# Designing a minibinder against KdsC

A phenylalanine lies on a strand of KdsC (3-deoxy-D-manno-octulosonate 8-phosphate phosphatase, here from the FCB group), near a helix bearing two arginines and a lysine. An 85-residue minibinder is modelled against this site. All structures and effects on binding are computational calls, drawn from how a structure predictor rates the interface, and none is measured.

Target: MVKFNENKFKKNAKNIKLIATDIDGVWTDAKMYYTAEGETIKAFSTYDGMAMHILEKHKIPVAIMTGESTEMVKRRAEKLKIKHLFLGEKEKLKRLKSLCQKLNISLEAVAYIGDDINDLDVLKSVGLTAMPKSSIILDQFDPDLITSRNGGDGAFREFVDTILKYR

Starting binder: GVFYFKGPGIEVYVLMKTADNREVKYRENDEIFQFVVYRKRDDGSKKVLLVLSKKKGGKPSDLKVSIANASEDDEAELEAFLSSN

This is the structural model for those sequences.
Amino acid sequence: MVKFNENKFKKNAKNIKLIATDIDGVWTDAKMYYTAEGETIKAFSTYDGMAMHILEKHKIPVAIMTGESTEMVKRRAEKLKIKHLFLGEKEKLKRLKSLCQKLNISLEAVAYIGDDINDLDVLKSVGLTAMPKSSIILDQFDPDLITSRNGGDGAFREFVDTILKYR
Amino acid sequence: GVFYFKGPGIEVYVLMKTADNREVKYRENDEIFQFVVYRKRDDGSKKVLLVLSKKKGGKPSDLKVSIANASEDDEAELEAFLSSN
Repeated sequence: MVKFNENKFKKNAKNIKLIATDIDGVWTDAKMYYTAEGETIKAFSTYDGMAMHILEKHKIPVAIMTGESTEMVKRRAEKLKIKHLFLGEKEKLKRLKSLCQKLNISLEAVAYIGDDINDLDVLKSVGLTAMPKSSIILDQFDPDLITSRNGGDGAFREFVDTILKYR
Repeated sequence: GVFYFKGPGIEVYVLMKTADNREVKYRENDEIFQFVVYRKRDDGSKKVLLVLSKKKGGKPSDLKVSIANASEDDEAELEAFLSSN
């Protein structure tokens, strides 16, 4: 059964001023696709792309924090007009605190979706949390939402839709 | 460079090492869609580099990637497709 803490969303969704997200395992299925010639491939759900258009309409910025550094993620973020892009990031909570200072918001105004161990310190620190049901660390953290969609198949969109439903 | 493809339910980015003239031809039927990535040779013939195939419907994980041709029959069929309108 998918987890949903409705009371937490009723309390906090209206105060969300930033949505921060991982990429691999959230916007993607976390699989590595490449050819024998070393060409590499990332596939993204159109549902997550549409979530960005919806958030632009609501003027809620998105920050990407990912340990990977690939040109494909840069191009995806550029197409979606994401201004807060942090590739090769090894200290996500420190990065997020710095961004929040710059934006003059508290961590309680941040919603975060992540799927793996390097997301735990952020998940424990922000105002609303989600993990895709495909996350391998569901036994290590109890988020406010476990999405019914897997990473790469609309998990980010589901989190966004749920936040907006309770604003 | 990075090539971008959009199909039903999915957007795909491919990082390619060479800067060759890379072109893409798309086809679909009721169940699947394909992107055939190729380059033109100097003699006007087309060399298939990559085939991306996917069942229609929501999962990026249904994407299949093949480097051109497991057989001569597949290569001939792809060349016929690339030559068609």

The binder's second strand pairs with the target strand around Phe44. Substitutions always refer to the binder, and each mutant is compared with the parent, the best design so far.

## R22Y/L50Y

Binder Arg22 forms a salt bridge with target Glu39, and Leu50 rests on target Thr35. What do two tyrosines do?

Prediction: Binding is essentially unchanged, and the parent stays. Tyr22 makes no lasting contact, while Tyr50 meets target Ile41. The salt bridge may be dispensable, or its loss offset.

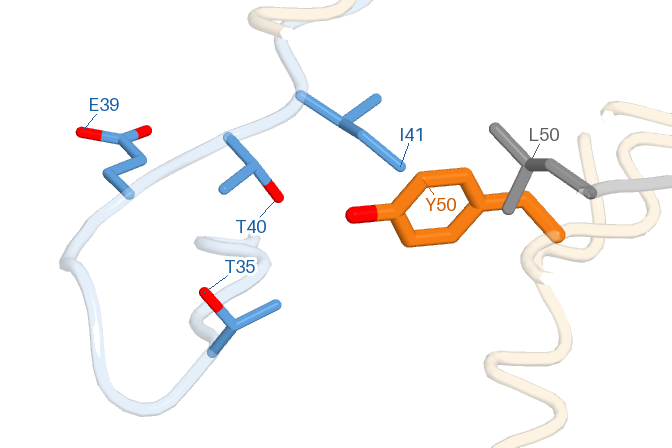
L50Y near target Thr35, Glu39 and Ile41, with the old side chain gray, the new one orange and target residues blue. Each close-up shows one of several predicted models, with close polar atoms joined by dashes; the text follows the consensus of the predictions, so the two can differ.

## Y4F/I10V

Binder Tyr4 lies against target Lys79, and Ile10 against target Ala43. What follows from trimming both?

Prediction: The mutant is inferior by the score. Both contacts persist, though binder Glu11 stops packing on target Arg76. The missing hydroxyl or methyl may matter, but the contacts do not say which.

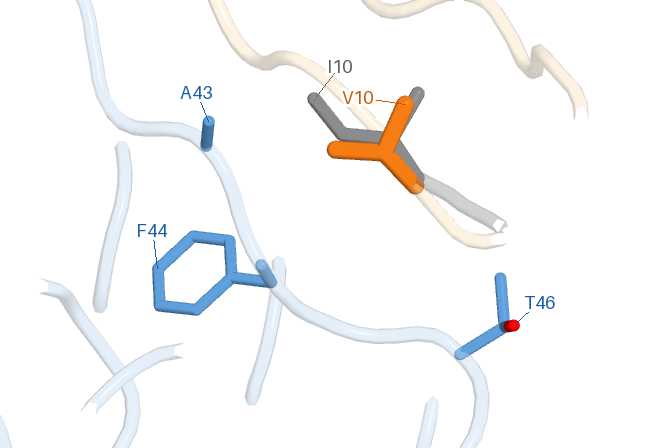
I10V with target Ala43, Phe44 and Thr46.

## G9N/L15D

At opposite ends of the pairing strand, binder Gly9 and Leu15 make backbone hydrogen bonds to target Thr46 and Thr40; Leu15 also touches target Met72. How do polar side chains fare here?

Prediction: Binding is improved, and this mutant becomes the parent. Asn9 keeps the backbone bond and adds a hydrogen bond and packing with target Tyr47. Asp15 retains leucine's contacts, and binder Lys17 gains a bond to the backbone of target Glu39. Better anchoring of the strand's ends is plausible, though neither substitution is tested alone.

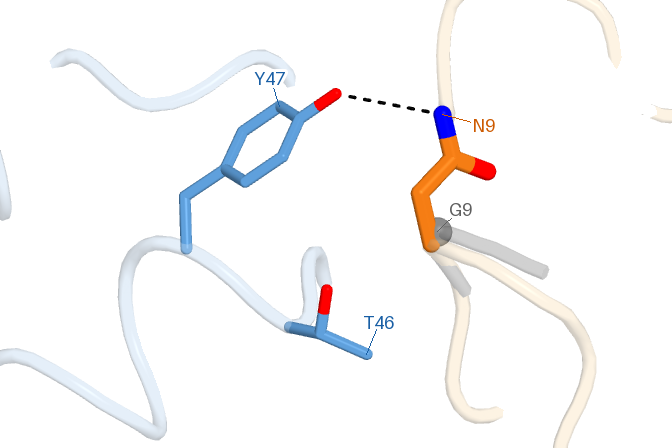
G9N with target Thr46 and Tyr47.

## V14P/L50F

In the new parent, binder Val14 and Leu50 both contact target Ile41. How do proline and phenylalanine compare?

Prediction: The mutant binds far worse in the model, with no reliable placement on the target. Proline lacks an amide hydrogen and probably distorts the strand. It is the likelier cause, since an aromatic ring at 50 was tolerated earlier.

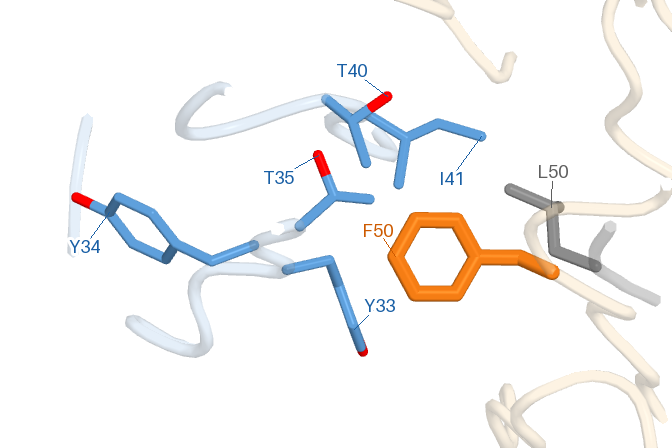
L50F near target Tyr33, Thr35 and Ile41.

## E11D/Y13S

Binder Glu11 forms salt bridges with target Arg76 and Lys79, while Tyr13 nestles against target Phe44, Met72, Arg75 and Arg76. What happens when both shrink?

Prediction: Binding is reduced. Asp11 keeps both salt bridges, but of the four packing partners Ser13 retains only Met72. Losing the ring's broad surface probably costs more than shortening the acid.

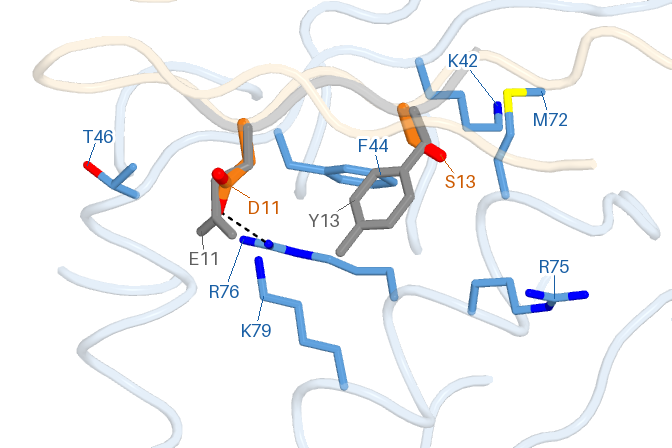
Y13S and E11D with target Phe44, Met72, Arg75, Arg76 and Lys79.

## M16L/L50V

Binder Met16 only grazes target Glu37, and Leu50 sits on target Ile41. What do shorter hydrophobic residues do?

Prediction: The mutant is superior by the score and becomes the parent. Leu16 and Val50 hardly reach the target, but binder Ile67 now meets target Ile41, and Asn9 gains another bond to target Thr46. Any benefit seems indirect, perhaps through better seating of the sheet.

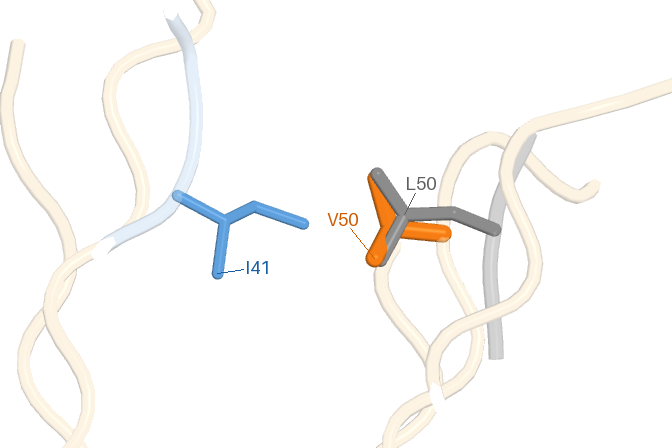
L50V with target Ile41.

## T18S/K40R

Neither binder Thr18 nor Lys40 has a persistent target contact. Do conservative swaps register?

Prediction: Binding is about the same, so the parent is kept. Ser18 hydrogen-bonds to target Glu37, and Arg40 stays out of contact. An exposed bond may gain little over bonding to water.

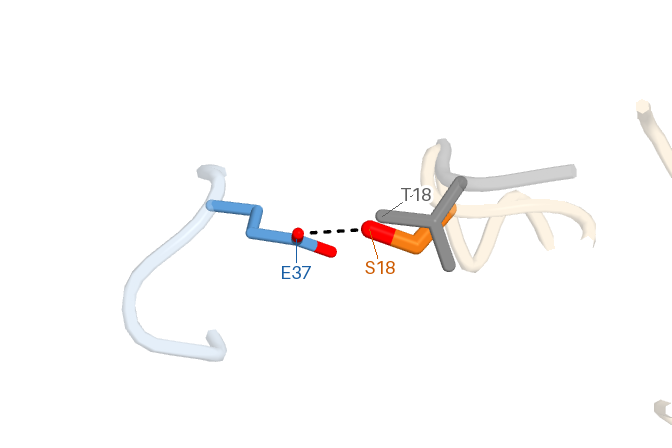
T18S with target Glu37.

## E11K/D15G

Binder Glu11 bridges target Arg76 and Lys79, and Asp15 contacts target Thr40 and Met72. What is the effect of replacing both acids?

Prediction: Binding is sharply reduced. The strand's backbone bonds at both positions survive, but the salt bridges vanish and Gly15 leaves Met72. Lys11 probably suffers beside the target's positive charges, and glycine may loosen the loop.

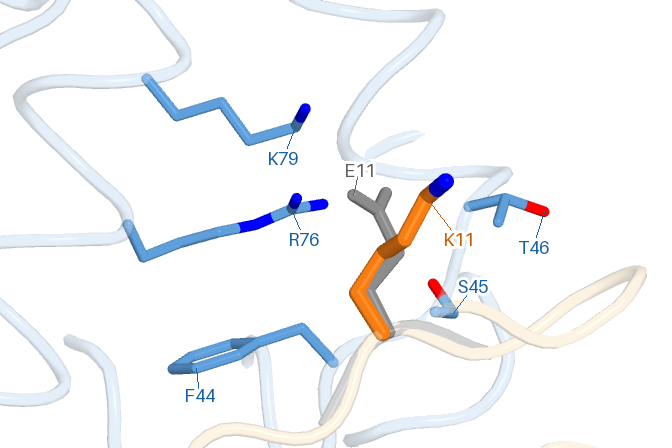
E11K with target Phe44, Thr46, Arg76 and Lys79.

## V12I/L52M/S61K/I67M

Binder Val12 touches target Ala43, Leu52 and Ile67 touch target Ile41, and Ser61 hydrogen-bonds to target Asp153. How do four larger residues fare?

Prediction: The mutant is far inferior by the score. Met52 holds its contact, but Ile12 and Met67 merely brush the target. Lys61 finds no stable partner, and binder Asn9 loses its bond to target Tyr47. The added bulk may unsettle the fit, though no single cause is isolated.

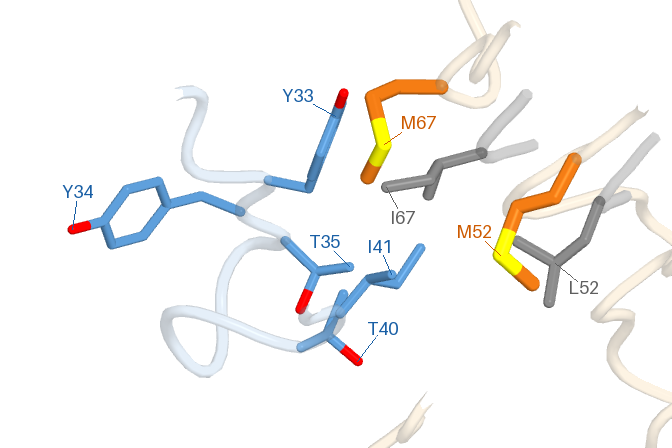
I67M and L52M near target Tyr33, Thr35 and Ile41.

## Y4G/Y13P

Binder Tyr4 leans on target Lys79. Tyr13 packs between target Phe44 and the helix and pairs its backbone with target Lys42. What if glycine and proline take over?

Prediction: Binding is greatly reduced, and the model settles on no trustworthy pose. Both rings are gone, and proline cannot donate a backbone hydrogen bond, which likely disrupts strand pairing.

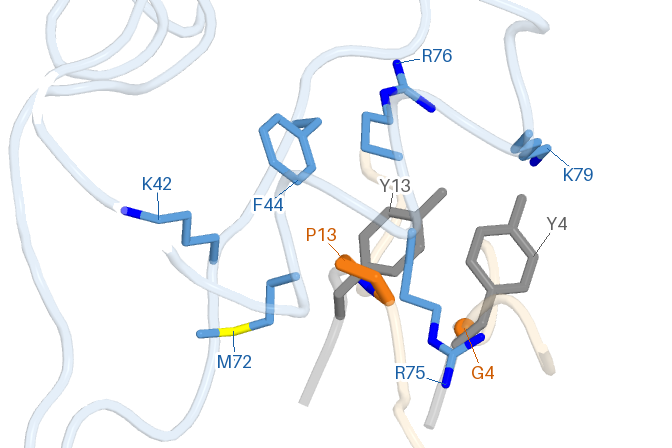
Y13P and Y4G with target Lys42, Phe44, Met72, Arg75, Arg76 and Lys79.

## N9M/I10S/V12K/S61Y

Binder Asn9 bonds to target Thr46 and Tyr47, Ile10 and Val12 cover target Ala43, and Ser61 bonds to target Asp153. What comes of reshuffling their polarity and size?

Prediction: The mutant is predicted to bind far worse, and its position is uncertain. Plausibly, serine and lysine suit Ala43's nonpolar surface poorly, while methionine and tyrosine cannot reproduce the short polar links.

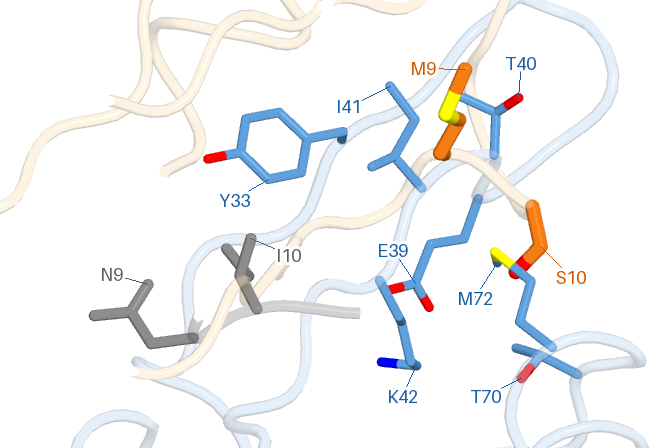
N9M and I10S, with the mutant laid onto the parent's pose, near target Tyr33, Ile41, Lys42 and Met72.

## Y4L/V12Y/L16V/P60D

Binder Tyr4 contacts target Lys79, Val12 contacts target Ala43, and Leu16 skims target Thr40. Pro60 rests on target Ser45, Tyr47 and Asp153. How does this combination do?

Prediction: Binding falls steeply by the score. Leu4 and Tyr12 keep their partners, but Val16 and Asp60 have none, and binder Asn9 leaves target Tyr47. Target Asp153 may repel Asp60, and binder Lys6 now sits unfavorably near target Lys79.

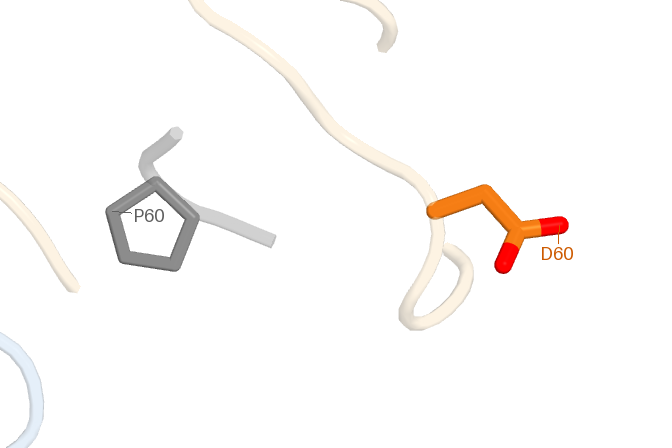
P60D, with the parent laid onto the mutant's pose and no target residue close enough to draw.

## Y4D/N9L

Binder Tyr4 packs against target Lys79, and Asn9 hydrogen-bonds to target Tyr47. What do an acid and a leucine bring?

Prediction: The mutant is much inferior by the score. Asp4 forms salt bridges with target Arg75 and Lys79, but Leu9 cannot hydrogen-bond to Tyr47, and binder Ser61 loses its bonds to target Asp153. The new charge pairs apparently fail to repay the lost ring and hydrogen bonds.

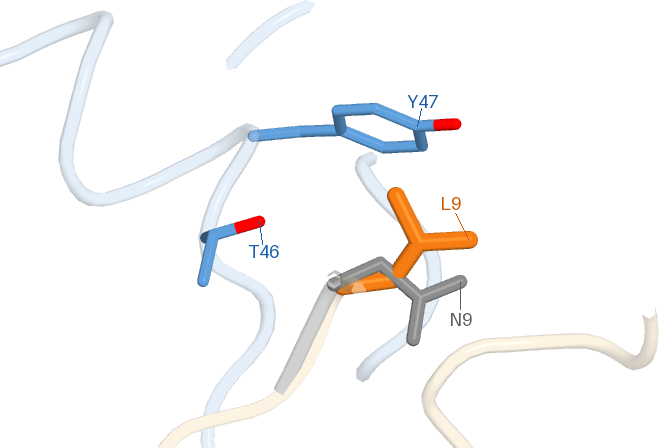
N9L with target Thr46 and Tyr47.

## E11V/P60S

Binder Glu11 pairs with target Arg76 and Lys79, and Pro60 touches target Ser45, Tyr47 and Asp153. How do valine and serine perform?

Prediction: Binding is strongly reduced. Val11 keeps only the backbone bond to target Phe44. Ser60 trades proline's packing for a bond to the backbone of target Gly152, and binder Ser61 releases target Asp153. Lost charge pairing and a looser loop could both contribute.

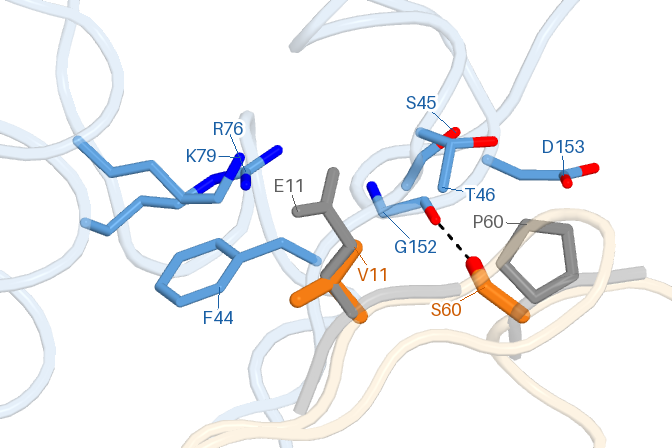
E11V and P60S with target Ser45, Arg76, Lys79, Gly152 and Asp153.

## I10V/Y13R

Binder Ile10 lies on target Ala43, and Tyr13 on target Phe44, Met72, Arg75 and Arg76. What changes with valine and arginine?

Prediction: The mutant is predicted to bind worse. Both residues keep their partners, but Arg13 brings positive charge close to target Lys79. Repulsion is plausible, although I10V also appeared in an earlier inferior mutant and may share the cost.

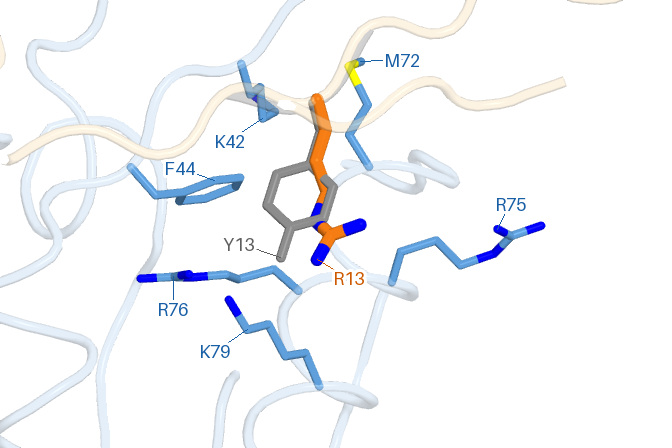
Y13R with target Phe44, Met72, Arg75, Arg76 and Lys79.

## P8E/T18S/R22L/K25E

Binder Pro8 just reaches target Thr46, while Thr18, Arg22 and Lys25 now make no sustained contact. Do these peripheral positions matter?

Prediction: Binding is improved, making this the parent. Ser18 bonds to target Glu37 through side chain and backbone, and binder Val50 settles on target Ile41. Glu8 remains marginal, and Leu22 and Glu25 stay clear. T18S accompanied no gain earlier, so the contacts explain little; a more negative binder may suit the basic helix.

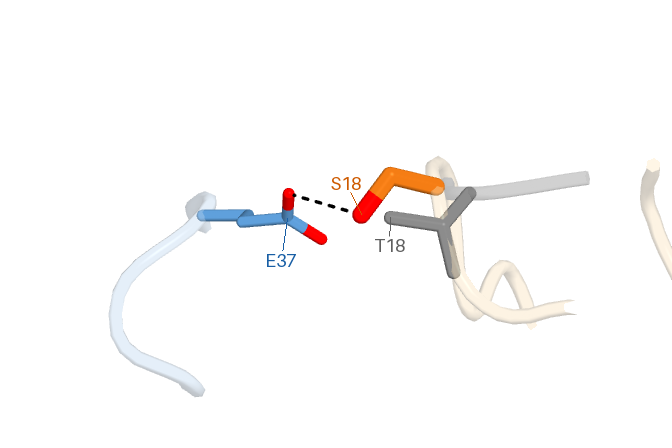
T18S with target Glu37.

## E31D/A70L

Binder Glu31 and Ala70 have no regular contact with the target. What does resizing them do?

Prediction: Binding is effectively unchanged, and the parent stands. Neither new residue engages the target, which probably explains the indifference.

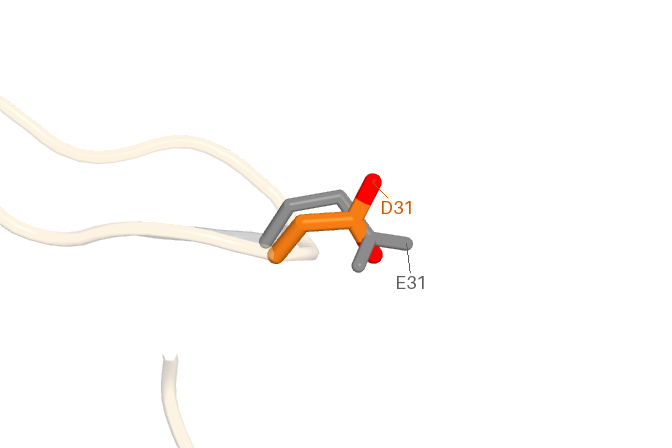
E31D, with no target residue close enough to draw.

## What the predictions favor

The best design carries P8E/G9N/L15D/M16L/T18S/R22L/K25E/L50V. It is predicted to bind far better than the start, with a confidently modelled interface.

Final binder: GVFYFKGENIEVYVDLKSADNLEVEYRENDEIFQFVVYRKRDDGSKKVLVVLSKKKGGKPSDLKVSIANASEDDEAELEAFLSSN

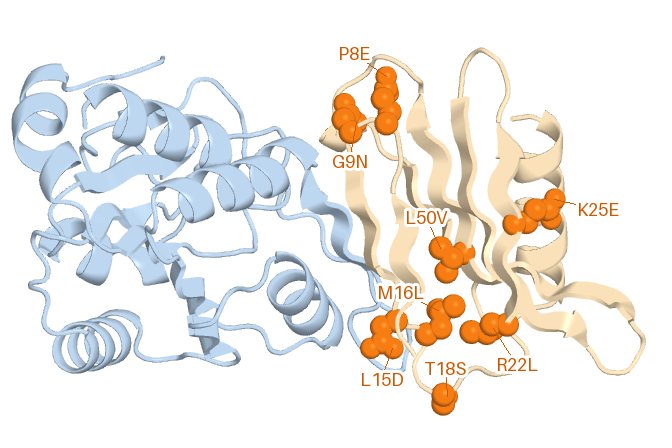
The final complex, with the target pale blue, the binder pale orange and side chains that differ from the start as orange spheres.

Because every mutant combines substitutions, individual preferences are inferences. The predictions favor an unbroken binder strand, with positions 9, 11, 13 and 15 pairing with the backbone of target Thr46, Phe44, Lys42 and Thr40. Toward the target's basic helix, they favor an acid at 11 for Arg76 and Lys79, a tyrosine at 13 for Phe44, Met72 and the arginines, and another at 4 for Lys79.

On the strand's other face, aliphatic residues at binder 10, 12, 14, 50, 52 and 67 suit target Ala43 and Ile41. Around the edges, the preferred binder has Asn9 bonding to target Tyr47, Asp15 beside target Thr40, and Pro60 and Ser61 against target Asp153.

The predictions argue against proline in the pairing strand, positive charge at 11 or 13, loss of the tyrosine rings, bulky residues at 12 or 61, and giving up Asn9 or Pro60.